# Designing a minibinder for an IclR family regulator

The target is an IclR family transcriptional regulator domain-containing protein from Leucobacter aridicollis, possibly a single domain of it. Its binding site spans exposed strand edges and neighboring helices.

Target sequence: MVTPIWSTGGGRALLWHRERTEILDLLAASSFIGVGGPNASRSPADVVDRLEQDRGTGYIEAVEEFEYGVVEIAAPVLVEGDAVAAVSAACHSTDTQARARLRTEVPRLAMHLGSIAGRPVVPAD

Starting minibinder, 67 residues: PITISIDIPVDQLSRPRRFSFSLSDGQRVDVDVAALRRELAGQRLAPGDAVRVRQEVDPDVEFDFDN

Predicted starting complex, target first:
Amino acid sequence: MVTPIWSTGGGRALLWHRERTEILDLLAASSFIGVGGPNASRSPADVVDRLEQDRGTGYIEAVEEFEYGVVEIAAPVLVEGDAVAAVSAACHSTDTQARARLRTEVPRLAMHLGSIAGRPVVPAD
Amino acid sequence: PITISIDIPVDQLSRPRRFSFSLSDGQRVDVDVAALRRELAGQRLAPGDAVRVRQEVDPDVEFDFDN
Repeated sequence: MVTPIWSTGGGRALLWHRERTEILDLLAASSFIGVGGPNASRSPADVVDRLEQDRGTGYIEAVEEFEYGVVEIAAPVLVEGDAVAAVSAACHSTDTQARARLRTEVPRLAMHLGSIAGRPVVPAD
Repeated sequence: PITISIDIPVDQLSRPRRFSFSLSDGQRVDVDVAALRRELAGQRLAPGDAVRVRQEVDPDVEFDFDN
């Protein structure tokens, strides 16, 4: 499935390494009208402002940004400081136990995948 | 249910990578970027897009990636 980066928590995580002006340029032609859930980003500046806060916590918690009733916890898979992928998990917004667990597990998984993706391939003998 | 997703930005589709991990219920998430690129051949992709691979799991499933 192909989605606009700004429309999901996982997509926003892919911008983790980018500077503000680069993100604004990337999203300059995007239309935010009629896309996403009730808390969706509505401008390129909105996306950057949210991401700057996310960097302070170390993960993204996108509350109903893509779909009503859904919360997405996301984190970037970083290789040499670049987000080469993102990992996310979505659950119902009222499932407080799942949200709390995912806030820990998703960033750990993303870090794990980044450490593996950054390793040279070692041939088996 | 919980939905697990892996997102690949369009500018990373040209680089062969594989992301895989196991879940506590025995399921495996396995995303091969080279295969995704082949599946998307001929599609119009913009730099502000990402490719999302999704898998639904039970709410109590945990990530099992210590191997």

All structures and binding outcomes here come from computation, and none has been measured. Each mutant carries two edits to the binder and is compared with the incumbent, the best design so far.

## Mutant 1

Problem: True or false: relative to the starting design, Ser5→Asp with Phe65→Tyr is predicted to favor binding.

Solution: False; predicted binding is about the same. In the binder's first strand, Asp5 keeps serine's backbone hydrogen bond to target Ser88 but brings negative charge near target Glu72. In the binder's tail, Tyr65 lies against target Arg108, Leu109 and His112, as phenylalanine does. Neither edit is kept.

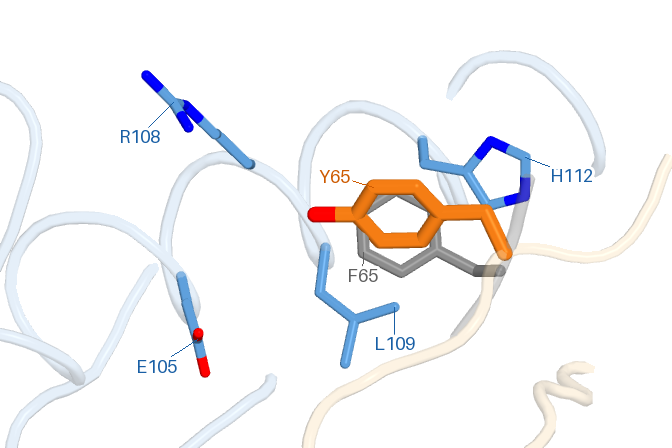
Phe65→Tyr beside target Arg108, Leu109 and His112, with the old side chain gray, the new one orange and the target's residues blue. These views use one predicted model apiece and draw its polar contacts as dashes; the text follows the consensus of the predictions, so the two can differ.

## Mutant 2

Problem: Would you keep or drop the mutant with Pro59→Arg and Phe65→Leu?

Solution: Keep it; predicted binding improves. Binder loop residue Arg59 retains proline's backbone hydrogen bond to target Arg101 and adds packing and a salt bridge with target Asp95. Leu65 covers the same target helix residues as phenylalanine. Charge pairing or the flexible leucine's fit could be responsible. Both edits enter the incumbent.

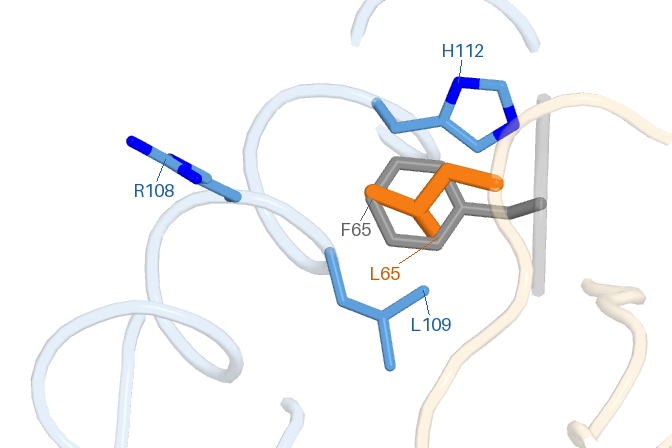
Phe65→Leu beside target Arg108, Leu109 and His112.

## Mutant 3

Problem: Would Ile6→Tyr with Arg17→Met be a predicted gain or loss for binding?

Solution: A large predicted loss. In the binder's first strand, Tyr6 reaches beyond isoleucine's partner, target Val87, to Leu113. Loop residue Met17 keeps touching target Val84 and adds Ala117. However, binder Phe19 leaves target Val84, and binder Arg59 stops packing against target Asp95. The bulky ring may shift how the binder sits, though methionine could share the blame. The incumbent stays.

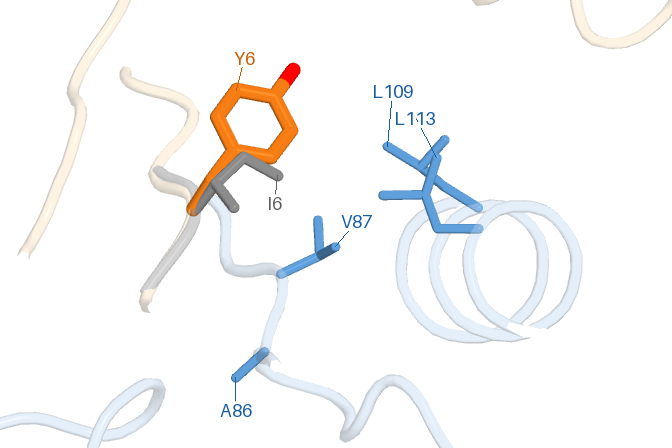
Ile6→Tyr among target Ala86, Val87, Leu109 and Leu113.

## Mutant 4

Problem: Briefly: what do Thr3→Arg and Ile4→Ser do to predicted binding?

Solution: They impair it. In the binder's first strand, Arg3 preserves the backbone bond to target Ala90, and Ser4, like isoleucine, only grazes target Ser88 and Ala89. Nearby packing rearranges, with binder Ile6 moving from target Val87 to Ala85. Losing two β-branched residues, which suit strands, may loosen this edge. Both edits are discarded.

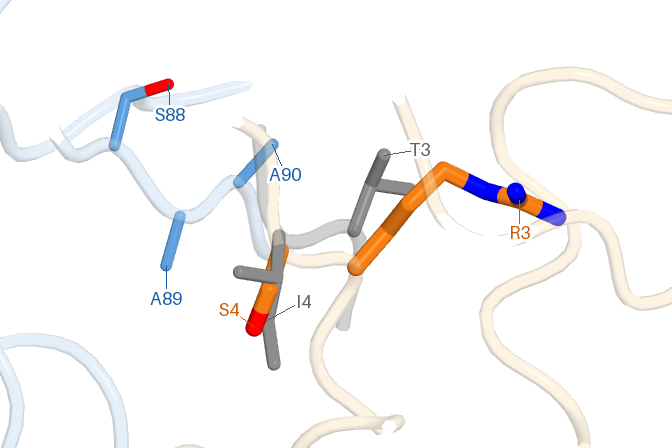
Thr3→Arg and Ile4→Ser along target Ser88, Ala89 and Ala90.

## Mutant 5

Problem: True or false: relative to the incumbent, Thr3→Val with Ile6→Val is predicted to favor binding.

Solution: True. Binder Val3 keeps the backbone bond to target Ala90, while Val6 only brushes target Ala86 and Val87, where isoleucine packs against Val87. Binder Arg52 also loses its hydrogen bond to target Ser88. These contacts do not explain the gain, though a smaller residue at 6 might let the strands settle together. Both valines are carried forward.

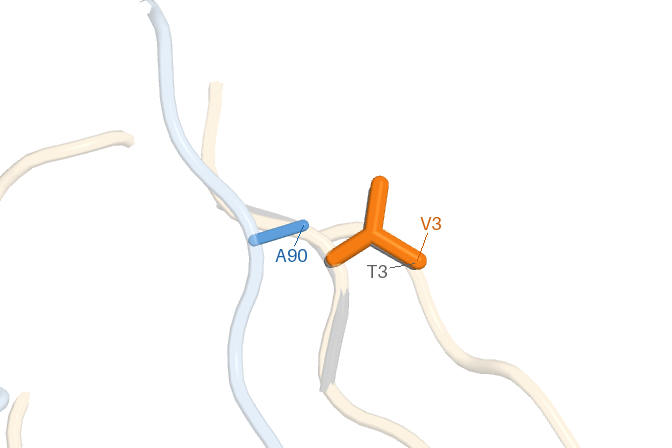
Thr3→Val next to target Ala90.

## Mutant 6

Problem: Would you keep or drop the mutant with Val3→Asp and Asp60→Glu?

Solution: Either way; predicted binding hardly shifts. Binder Asp3 makes the same backbone bond to target Ala90, which suggests that the main chain does the work here. In the binder's loop, Glu60 has as little contact with target Arg101 as the shorter aspartate. The incumbent is unchanged.

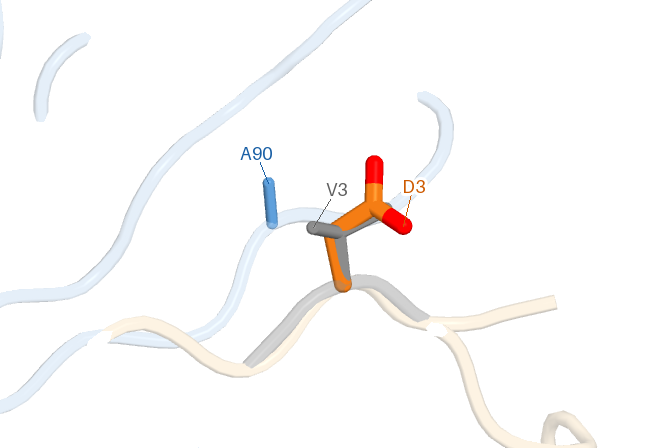
Val3→Asp next to target Ala90.

## Mutant 7

Problem: Would Pro9→Leu with Phe21→Leu be a predicted gain or loss for binding?

Solution: A large predicted loss. At the end of the binder's first strand, Pro9 nestles against target Leu14 and Val84; leucine leaves both for target Ile5. In the second strand, Phe21 spans target Leu109 and Leu113, whereas leucine reaches only Leu109. Binder Gln12 also leaves target Val84. Poorer coverage of both hydrophobic patches is a likely cause. Neither edit is kept.

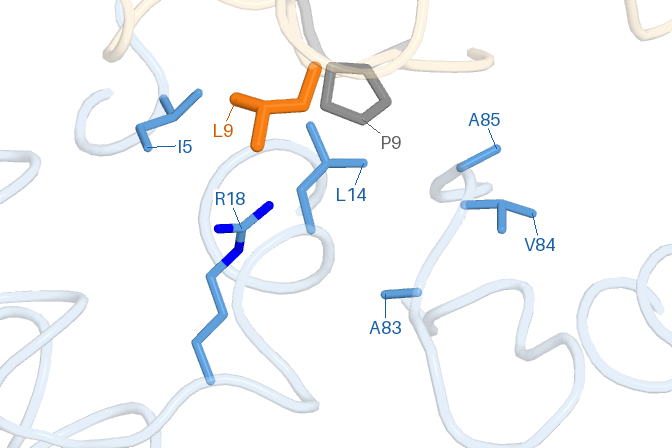
Pro9→Leu with target Ile5, Leu14, Arg18 and Val84.

## Mutant 8

Problem: Briefly: what do Ile8→Val and Leu65→Phe do to predicted binding?

Solution: They impair it. In the binder's first strand, Ile8 skims target Leu14, Val84 and Ala85, and the shorter valine no longer reaches Ala85. Binder Phe65 meets target Arg108, Leu109 and His112, just as leucine does. Such small contact changes leave the cause unclear. The incumbent stays.

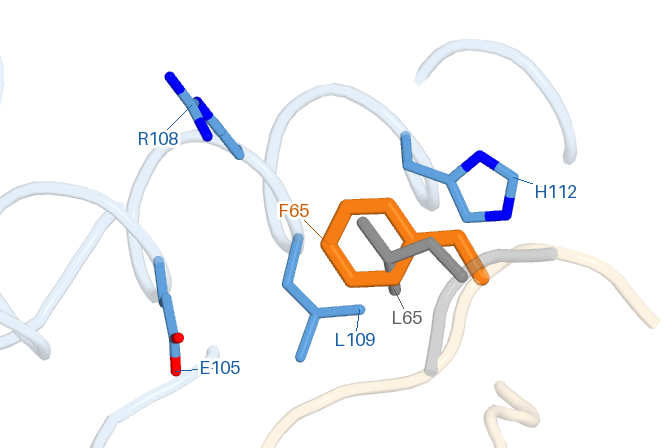
Leu65→Phe beside target Glu105, Arg108, Leu109 and His112.

## Mutant 9

Problem: True or false: relative to the incumbent, Val3→Thr with Glu62→Asp is predicted to favor binding.

Solution: False; predicted binding is essentially unaffected. Binder Thr3 holds the backbone bond to target Ala90. In the binder's tail, Asp62 trades glutamate's like-charge approach to target Glu105 for a salt bridge with target Arg101. That looks helpful, but water may weaken the pairing. Neither edit is adopted.

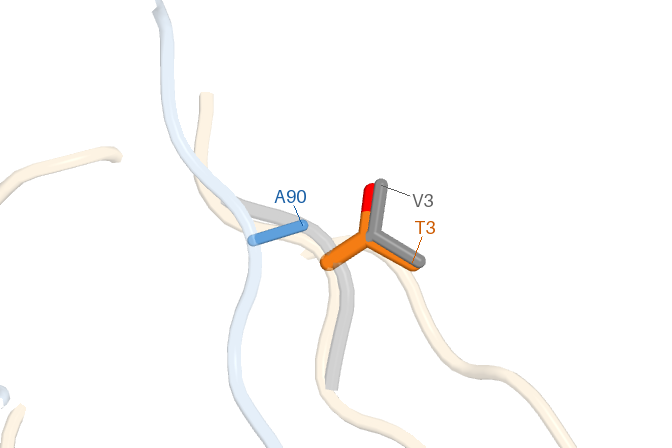
Val3→Thr next to target Ala90.

## Mutant 10

Problem: Would you keep or drop the mutant with Val6→Ile and Leu65→Phe?

Solution: Drop it; predicted binding suffers. Binder Ile6 again packs against target Val87, Phe65 adds a backbone hydrogen bond to target His112, and binder Arg52 regains its bond to target Ser88. The added contacts do not account for a loss. Both mutants restoring Phe65 fare worse, which hints that leucine fits better, although each carries another edit.

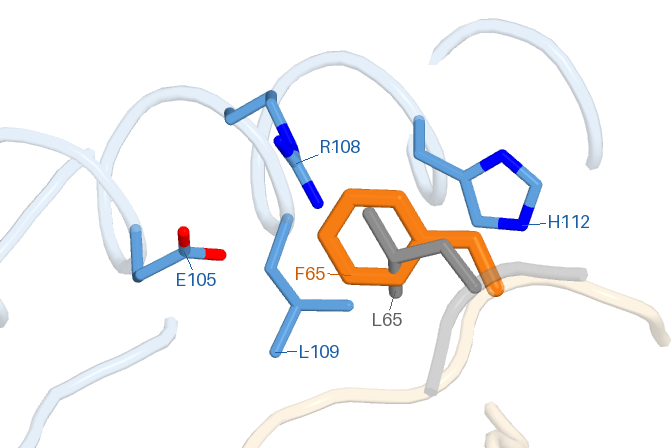
Leu65→Phe with target Arg108, Leu109 and His112.

## Mutant 11

Problem: Would Phe19→Tyr with Arg59→Asp be a predicted gain or loss for binding?

Solution: Neither one, in the prediction. In the binder's second strand, Tyr19 keeps phenylalanine's contact with target Ala85 but not Val84. Binder Asp59 replaces the salt bridge to target Asp95 with a like-charge pairing, while its backbone still bonds to target Arg101. The bridge therefore seems dispensable, which points tentatively to Leu65 behind mutant 2's gain. The incumbent stays.

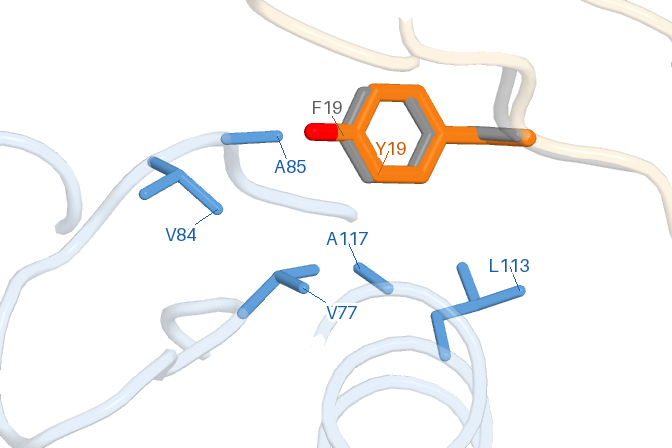
Phe19→Tyr among target Val77, Val84, Ala85, Leu113 and Ala117.

## Mutant 12

Problem: Briefly: what do Arg52→Asn and Val61→His do to predicted binding?

Solution: They impair it. In the binder's fourth strand, Arg52 packs and hydrogen bonds with target Thr8 and forms a salt bridge with target Glu72. Short, neutral asparagine keeps only the backbone bond to target Met1. In the binder's loop, His61 loses valine's backbone bond to target Arg101 and merely grazes target Glu105. Either set of losses could matter, and both edits are discarded.

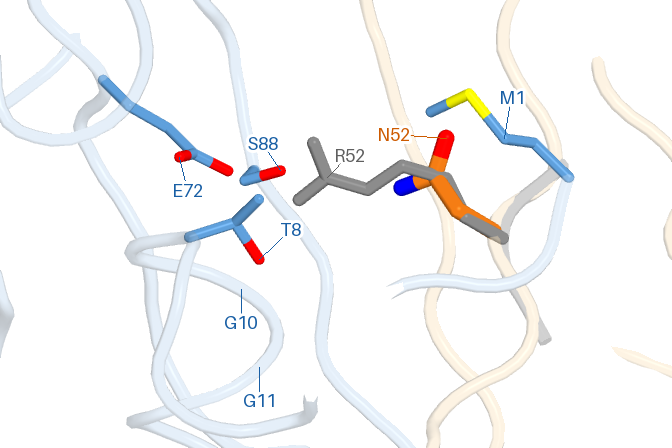
Arg52→Asn near target Met1, Thr8, Glu72 and Ser88.

## Mutant 13

Problem: True or false: relative to the incumbent, Ile8→Tyr with Phe63→Tyr is predicted to favor binding.

Solution: False; it is predicted to disfavor binding strongly. Binder Tyr8 turns a light touch on target Ala85 into packing. In the tail, however, Phe63 rests on target Glu105, Val106 and Leu109, while Tyr63 finds no stable contact. Binder Arg59 also loses its bonds to target Asp95 and Arg101. The hydroxyl may be unwelcome on this largely nonpolar patch, or the bulk at 8 may disturb the fit. The incumbent stays.

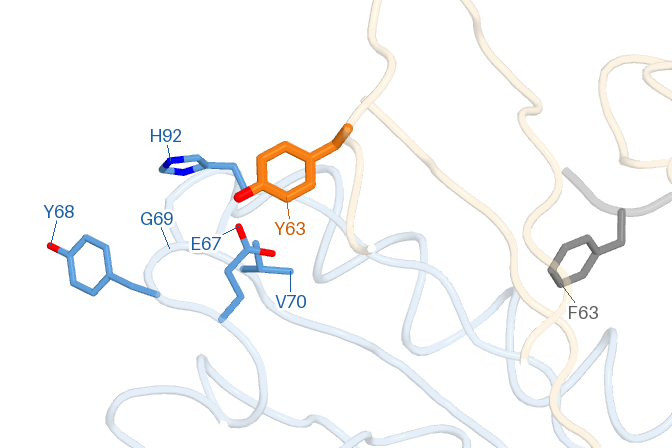
Phe63→Tyr, with the old binder overlaid on the new pose, near target Glu67, Tyr68, Gly69, Val70 and His92.

## Mutant 14

Problem: Would you keep or drop the mutant with Asp7→Phe and Phe21→Tyr?

Solution: Drop it; predicted binding suffers. In the binder's first strand, Phe7 retains aspartate's contacts with target Gly10, Leu14 and Ala86, adds Thr8 and Gly11, and removes the like charge near Glu72. Yet binder Arg52 loses its hold on target Thr8 and Glu72, perhaps crowded out by the ring. Binder Tyr21 still covers target Leu109 and Leu113, though its hydroxyl may be costly there.

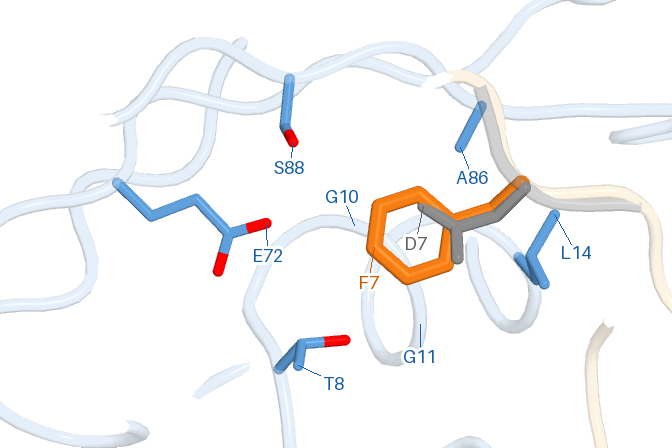
Asp7→Phe among target Thr8, Gly10, Gly11, Leu14 and Glu72.

## Mutant 15

Problem: Would Ala50→Val with Phe63→Val be a predicted gain or loss for binding?

Solution: A predicted loss. In the binder's fourth strand, Val50 keeps the backbone bond to target Thr3 and adds packing on target Ile5 and Leu14. Binder Val63 reaches only target Leu109, giving up Glu105 and Val106. Thinner coverage of that helix plausibly outweighs the new packing, although Val50 may carry its own cost. Neither edit is kept.

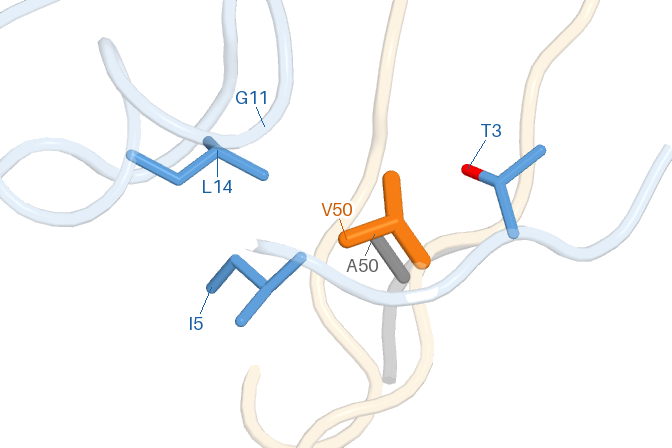
Ala50→Val beside target Thr3, Ile5, Gly11 and Leu14.

## Mutant 16

Problem: Briefly: what do Val3→Thr and Ala50→Ser do to predicted binding?

Solution: They have no clear effect. Binder Thr3 again preserves the backbone bond to target Ala90. Binder Ser50 adds hydrogen bonding to target Thr3 and contact with target Ile5, while binder Arg52 loses its hydrogen bond to target Thr8. The new bonds may simply replace ones made with water. The incumbent stays.

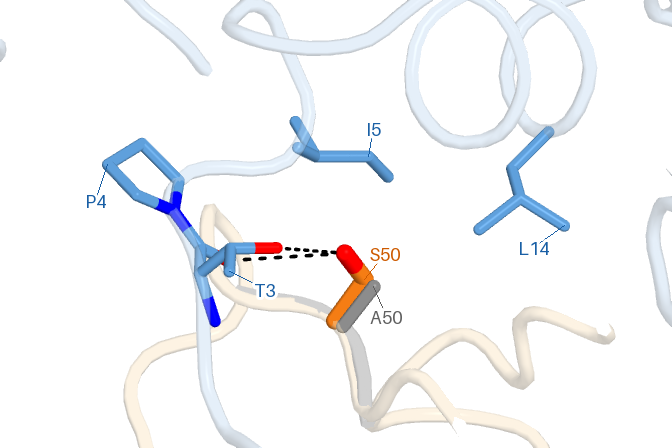
Ala50→Ser beside target Thr3, Pro4, Ile5 and Leu14.

## What this target wants

The best design is mutant 5, carrying Thr3→Val, Ile6→Val, Pro59→Arg and Phe65→Leu. It is predicted to bind far better than the start, with a confidently modelled interface.

Final sequence: PIVISVDIPVDQLSRPRRFSFSLSDGQRVDVDVAALRRELAGQRLAPGDAVRVRQEVDRDVEFDLDN

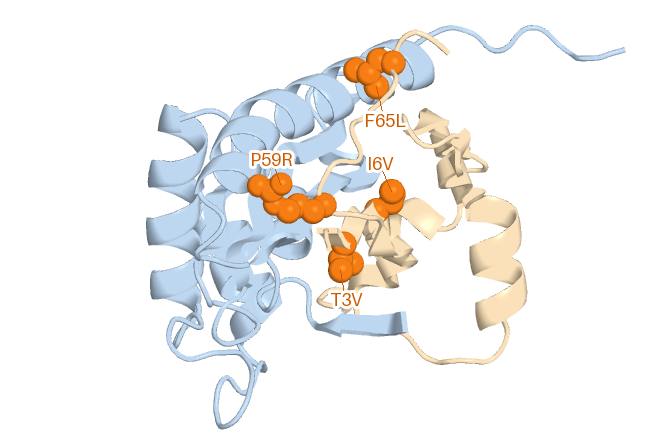
The final complex, with the target pale blue, the binder pale orange and side chains that differ from the start as orange spheres.

Because edits come in pairs, individual preferences remain inferences. The predictions favor a binder that pairs with two target strands: binder residues 3, 5 and 7 bond to the backbone of target Ala90, Ser88 and Ala86, while 48, 50 and 52 bond to target Ile5, Thr3 and Met1. Binder position 3 tolerates valine, threonine or aspartate, and position 6 appears to prefer compact valine.

They also favor fitted nonpolar side chains: binder Pro9 on target Leu14 and Val84, and binder Phe21, Phe63 and Leu65 around target Leu109. A long, positive side chain at binder 52 seems worth keeping for target Thr8 and Glu72, whereas charge at 59 and 62 appears to matter little.

The predictions argue against aromatic rings at binder 6, 7 or 8, serine at 4, and smaller or hydroxyl-bearing replacements for Phe21 and Phe63. Extra contacts alone are an unreliable guide to predicted binding on this target.